How can one small binder satisfy a surface that is oily in some places and acidic in others? That is the problem posed by this site on a fascin domain-containing protein from Photorhabdus, where nonpolar side chains need shelter from water and carboxylates need polar partners. Our binder is a nanobody, numbered sequentially along its chain rather than by an antibody scheme. Every structure and outcome here is computed, and none has been confirmed by experiment.

Target: MALSEHTIALMADNGLYLSRFSQGKINYIQAGRYTLGTSSRYVMTLFDAYTIALRADNGLYLSRVARPGGNYIEAATLEVDASSTFTVEDVDDNVIALKADNGKYLTRLSIKGINYIKPDKTNMDGFCHFRLITLLE

Starting nanobody, our first working design: QVQLQESGGGLVQAGGSLRLSCVASGRGFSRLNFVWFRQAPGKERKFVAAILSGSTFYAESVKGRFTISRDNAKNTVHLQMNSLKPEDTAVYYCHSADGREREDYWGKGTQVTVSS

Folding the sequences together gives this model.
Amino acid sequence: MALSEHTIALMADNGLYLSRFSQGKINYIQAGRYTLGTSSRYVMTLFDAYTIALRADNGLYLSRVARPGGNYIEAATLEVDASSTFTVEDVDDNVIALKADNGKYLTRLSIKGINYIKPDKTNMDGFCHFRLITLLE
Amino acid sequence: QVQLQESGGGLVQAGGSLRLSCVASGRGFSRLNFVWFRQAPGKERKFVAAILSGSTFYAESVKGRFTISRDNAKNTVHLQMNSLKPEDTAVYYCHSADGREREDYWGKGTQVTVSS
């Protein structure tokens, strides 16, 4: 089945864009930018009507990564695998939720004032809602 | 479970228009996402357009010419195809899925033939 790629942004429930933030060699995804810059842009590969992958501006795919202290979503893998494949669920017009390979929803979670995106919610709530924004190239 | 039926294909001259319909029968239409794929003889199936939670996406080759839309009252998704070219000739398939149920559905396809 042929793949299709589209440039998008995702806005979390706090009104901030999901963006890549580097800390050393780790590229966390955080709901942390007010404006739409290159670190907030993703190339979405649409595999079918519910399965996507997201490639960040550094060329790496958003993936579930296990760390001390839990799982994070990071721009971390060169190729798509199970950890970088997300299931899309419809929430409302232009609002989606994303489920990671561990069966849990991507959620905004504030840790010491930093709004990480983590694949941690078993039951969807408003912190799992992302506004899907289609971008021009 | 959901069944999809495409219609509206046919023979048209280059520059012409066609409107494809995909009618879904069964439960849960409003929660379904929809993709149109097309497949020319001997070629792999290619993405054409998608509607995903109300957002629309198009292959570069059809942007500005094709429009995907949905009519929830009629449980129908449409593909309006304008300025058709011979390279648009293919069988067009409606594909749908509900990520909550991890179920996907395919229609049987409708033939579109664009003559030069």

## Trial 1: position 57

Q: The binder's F57, in CDR2, packs against the target's H6, M44, L132 and T134. What happens to binding with F57N?

A: It probably deteriorates sharply. No reliable bound arrangement emerges, perhaps because a small amide cannot cover this largely nonpolar patch.

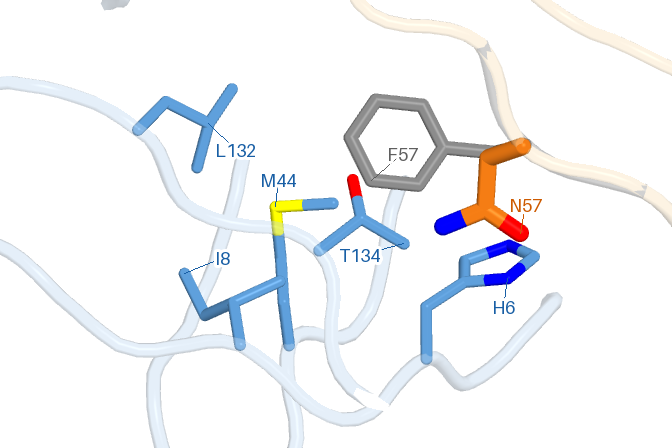
F57N overlaid on the earlier pose, with the old side chain gray, the new one orange, and target H6, I8, M44, L132 and T134 blue. These views use one predicted model apiece and draw its polar contacts as dashes; some don't hold up in repeat predictions, and the text doesn't count them.

## Trial 2: position 55

Q: In CDR2, S55 hydrogen-bonds to target N94 and touches L132. Is binding impaired by S55T?

A: Not at all; predicted binding is enhanced, and the edit joins the working design. Both contacts persist. Threonine keeps the hydroxyl and adds a methyl, which may suit the neighbouring leucine.

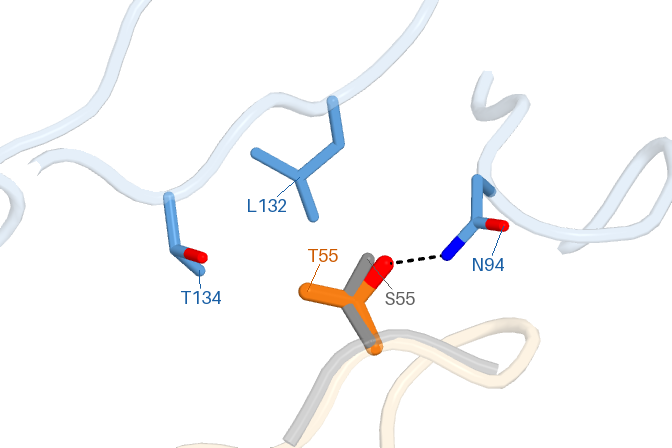
S55T with target N94, L132 and T134.

## Trial 3: position 57

Q: F57 covers the target patch around M44 and L132. Weaker or stronger: the binder with F57W?

A: Much weaker, by prediction, with no trustworthy docking. Since asparagine also fares badly, the patch seems to need phenylalanine's size as well as its nonpolar character.

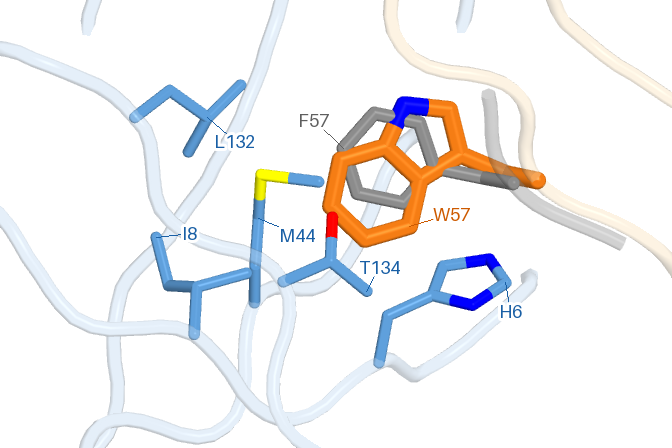
F57W with target H6, I8, M44, L132 and T134.

## Trial 4: positions 53 and 57

Q: CDR2's S53 hydrogen-bonds to target D90 and pairs backbones with N94, while F57 covers its patch. Is binding lost with S53T plus F57W?

A: Yes, predicted binding declines steeply, and the placement is uncertain. F57W does that alone, so we learn little about S53T.

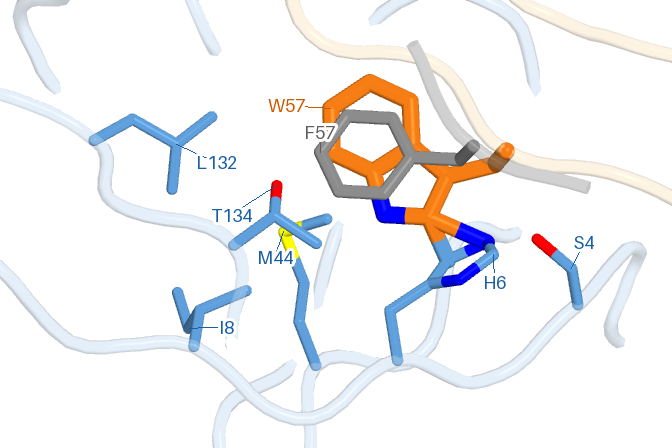
F57W with target S4, H6, I8, M44, L132 and T134.

## Trial 5: position 54

Q: G54, in CDR2, only grazes target N94. How does G54S alter the way the binder recognises the target?

A: Predicted recognition worsens. The serine touches target D93 and hydrogen-bonds to N94, but binder S53 loses its backbone pairing with N94, and binder H95 and R100 lose hydrogen bonds too. Glycine may permit a loop shape worth more than the added contacts.

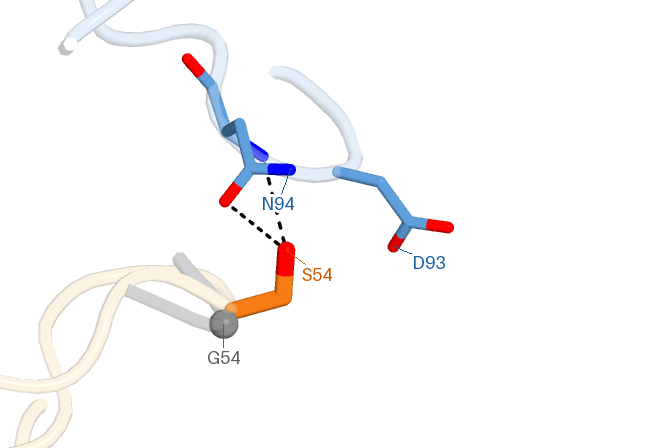
G54S with target D93 and N94.

## Trial 6: position 35

Q: V35, in CDR1, rests against target A49. What happens to binding with V35S?

A: It probably deteriorates greatly, and no convincing complex forms. A hydroxyl is likely a poor substitute for valine's nonpolar surface against the alanine's methyl.

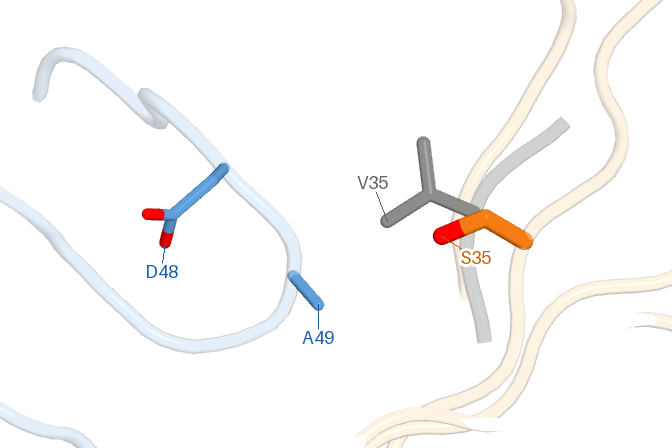
V35S with target D48 and A49.

## Trial 7: position 58

Q: Y58, in CDR2, just brushes target H6. Is binding impaired by Y58S?

A: Yes, the prediction is that it is impaired. Serine brushes H6 too, so the contacts offer no explanation.

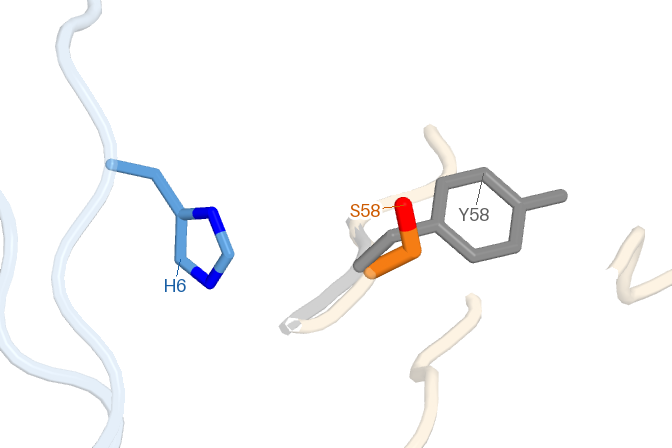
Y58S with target H6.

## Trial 8: position 97

Q: The binder's A97, in CDR3, sits against target A49 and Y50. Weaker or stronger: the binder with A97W?

A: Far weaker in the model, which finds no dependable fit. There is probably no room for an indole against this target loop.

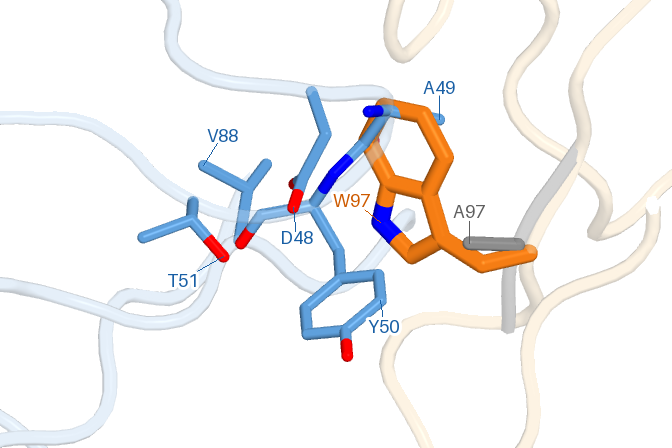
A97W overlaid on the earlier pose, with target D48, A49, Y50, T51 and V88.

## Trial 9: position 52

Q: CDR2's L52 makes only glancing contact with target L46, A49 and L132. Is binding lost with L52I?

A: No, a gain is predicted, and we keep the edit. Isoleucine packs against target L46, suggesting that branching nearer the backbone fits this nonpolar surface better.

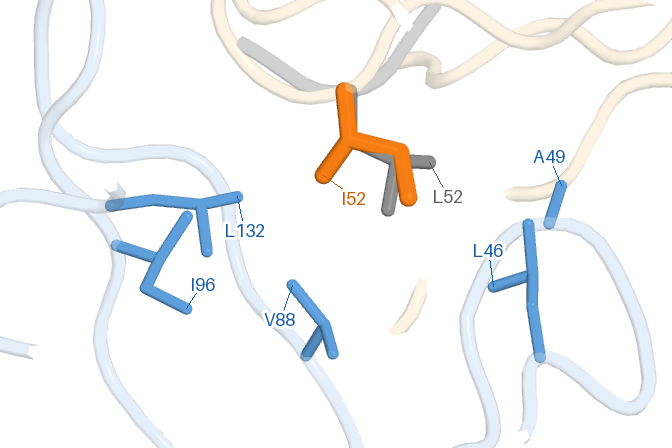
L52I with target L46, A49, V88, I96 and L132.

## Trial 10: positions 31 and 53

Q: CDR1's R31 lightly touches target D90, while S53 hydrogen-bonds to D90 and the N94 backbone. How do R31S and S53Q together alter recognition?

A: Modelled recognition worsens severely, leaving no credible pose. Losing both a positive charge and a hydroxyl near D90 may be responsible, but this trial cannot separate them.

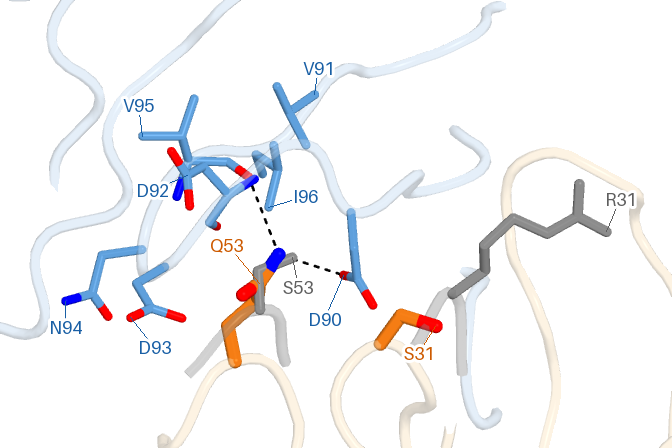
S53Q and R31S with the target stretch from D90 to I96.

## Trial 11: position 53

Q: S53 offers its hydroxyl to target D90. What happens to binding with S53Q alone?

A: It probably deteriorates. Glutamine keeps the backbone pairing with N94 and leans on target D90 and I96, but the hydrogen bond to D90 disappears, perhaps because the side chain is too long. The drop is smaller than in trial 10, implying that R31S adds harm there.

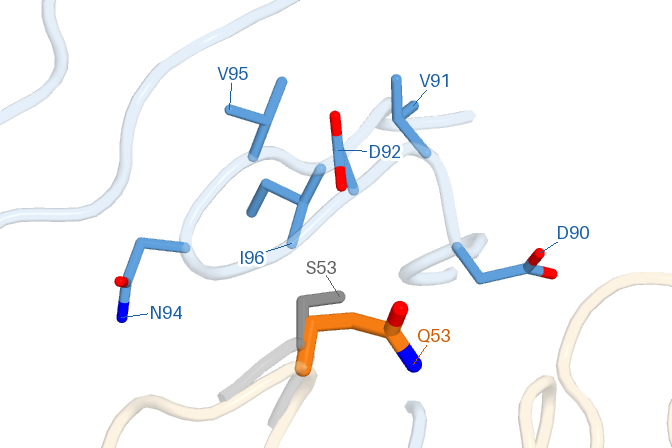
S53Q with target D90, V91, D92, N94, V95 and I96.

## Trial 12: positions 28 and 56

Q: CDR1's G28 has no lasting target contact, and CDR2's T56 skims target T134. Is binding impaired by G28P with T56P?

A: Not at all; computed binding is enhanced, and both edits stay. Neither proline adds a contact, but binder R31 gains a salt bridge to target D90, while binder I52 leaves target L46. Proline may stiffen the loops helpfully, though we cannot credit either edit alone.

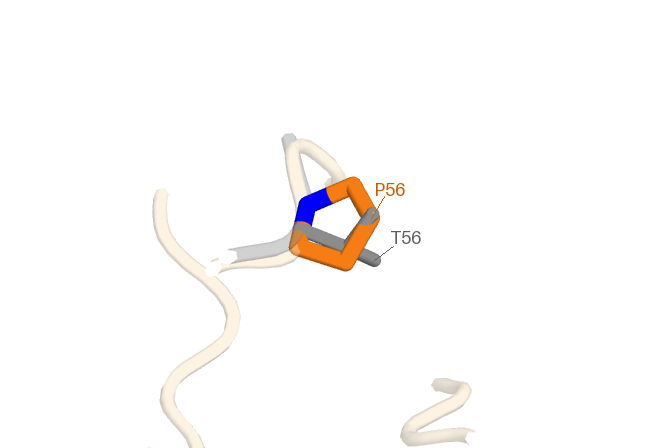
T56P, with no target residue near enough to draw.

## Trial 13: positions 31 and 102

Q: R31 now forms salt bridges with target D90 and D93, and CDR3's R102 hydrogen-bonds to target T87. Weaker or stronger: the binder with R31F and R102G?

A: Much weaker, according to the prediction. F31 makes only a backbone hydrogen bond to target Y50, and G102 holds no steady contact. Removing positive charge beside an acidic surface is a plausible cause, though each edit's share is unknown.

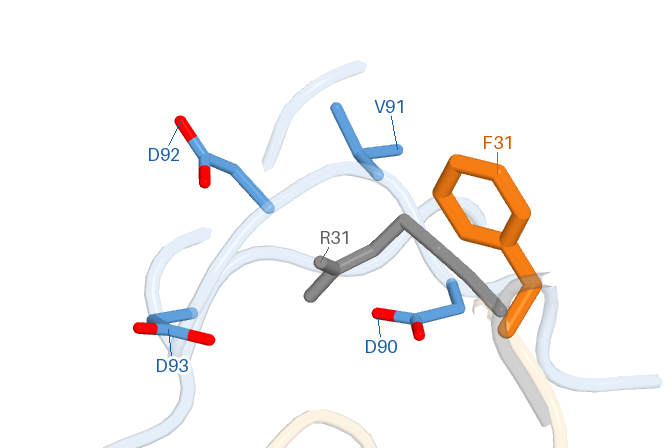
R31F with target D90, V91, D92 and D93.

## Trial 14: positions 31 and 53

Q: R31 engages target D90, D92 and D93, while S53 hydrogen-bonds to D90, N94 and V95. Is binding lost with R31K and S53E?

A: Yes, expected binding declines heavily, with no secure placement. Glutamate may repel D90, and lysine keeps the charge without arginine's broad hydrogen-bonding group. Either could contribute.

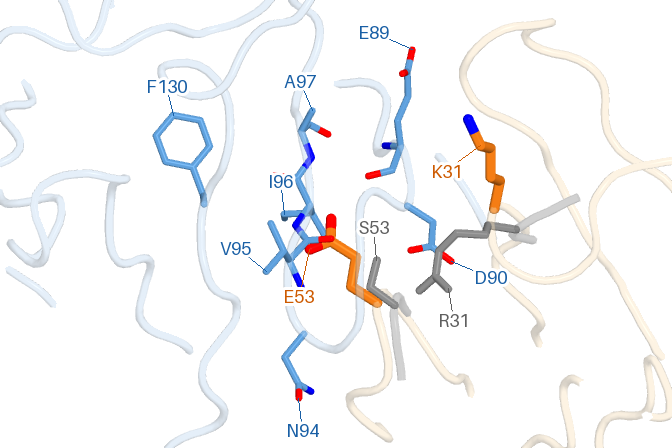
S53E and R31K overlaid on the earlier pose, with target residues including E89, D90, N94, V95 and I96.

## Trial 15: position 55

Q: T55 hydrogen-bonds to target N94 and packs against L132. How does T55Y alter recognition?

A: Predicted recognition worsens greatly. Tyrosine touches target N94, L132 and T134 and bonds to the L132 backbone, but the N94 hydrogen bond goes, as does binder R31's salt bridge to target D90. The ring probably shifts an interface that suits a compact hydroxyl side chain.

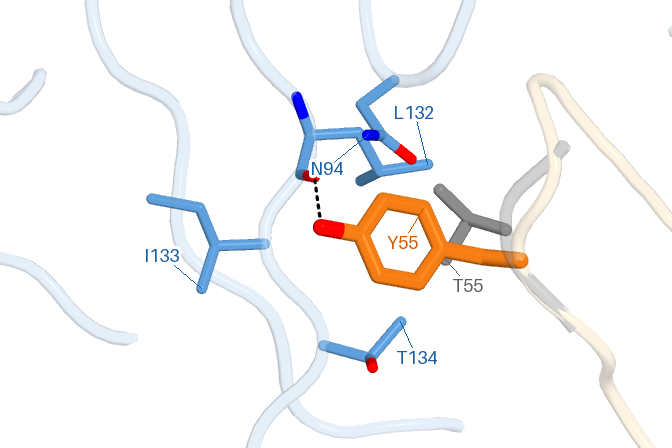
T55Y with target N94, L132, I133 and T134.

## Trial 16: position 32

Q: L32, in CDR1, scarcely reaches target D90. What happens to binding with L32A?

A: It probably improves, and the edit enters the working design. Alanine makes no steady contact, but neighbouring R31 now packs against target V91 and hydrogen-bonds to its backbone, while binder N33 and A97 stop packing on target A49. Trimming the leucine may let CDR1 settle differently.

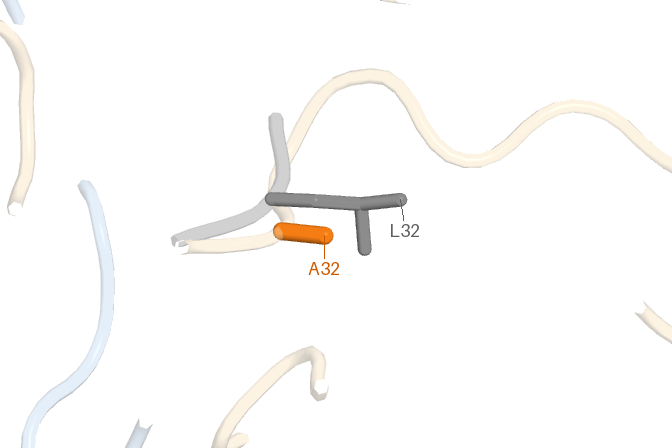
L32A, with no target residue close enough to show.

## Trial 17: position 98

Q: D98, in CDR3, makes no consistent target contact. Is binding impaired by D98S?

A: Yes, modelled binding is impaired. Serine grazes target Y50, and binder R31 loses its hold on target V91. The effect seems indirect, perhaps acting through loop shape.

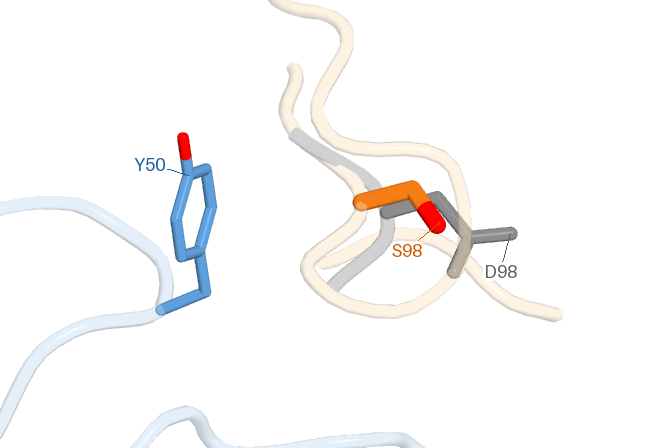
D98S with target Y50.

## What this target wants

The best design comes from trial 16 and carries G28P, L32A, L52I, S55T and T56P. Its predicted binding is far better than the start's, and its interface is modelled with confidence.

Final design: QVQLQESGGGLVQAGGSLRLSCVASGRPFSRANFVWFRQAPGKERKFVAAIISGTPFYAESVKGRFTISRDNAKNTVHLQMNSLKPEDTAVYYCHSADGREREDYWGKGTQVTVSS

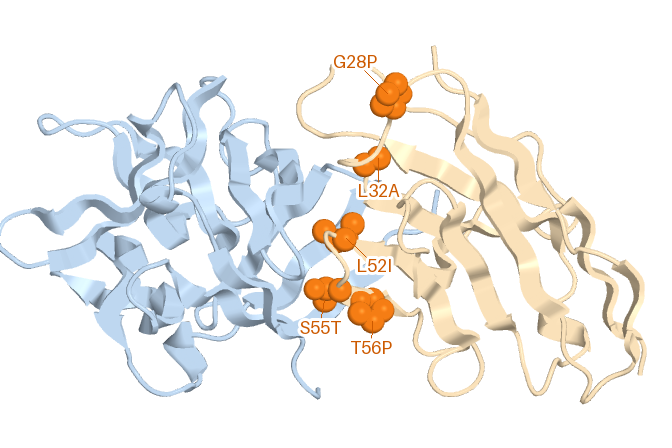
The final complex, with the target pale blue, the binder pale orange, and side chains changed from the start as orange spheres.

On the target's nonpolar surface, the predictions favor closely fitted side chains: binder F57 over target H6, I8, M44, L132 and T134, I52 against target L132, V35 against target A49, and a small A97 beside target Y50. Along the acidic stretch, they favor arginine at binder position 31 for target D90, with compact hydroxyls nearby: S53 for D90 and T55 for N94. Binder R100 pairs with target E89, H95 meets target D48 and A49, and framework residues hold the target's N-terminus, though no trial tests these directly.

Around those contacts, the predictions favor a small residue at binder position 32, prolines at 28 and 56 as a pair, and leaving G54, Y58 and D98 alone. They argue against large rings at 55 and 97, tryptophan or asparagine at 57, serine at 35 and long side chains at 53. Extra contacts at an edited position are no guarantee of a better predicted interface.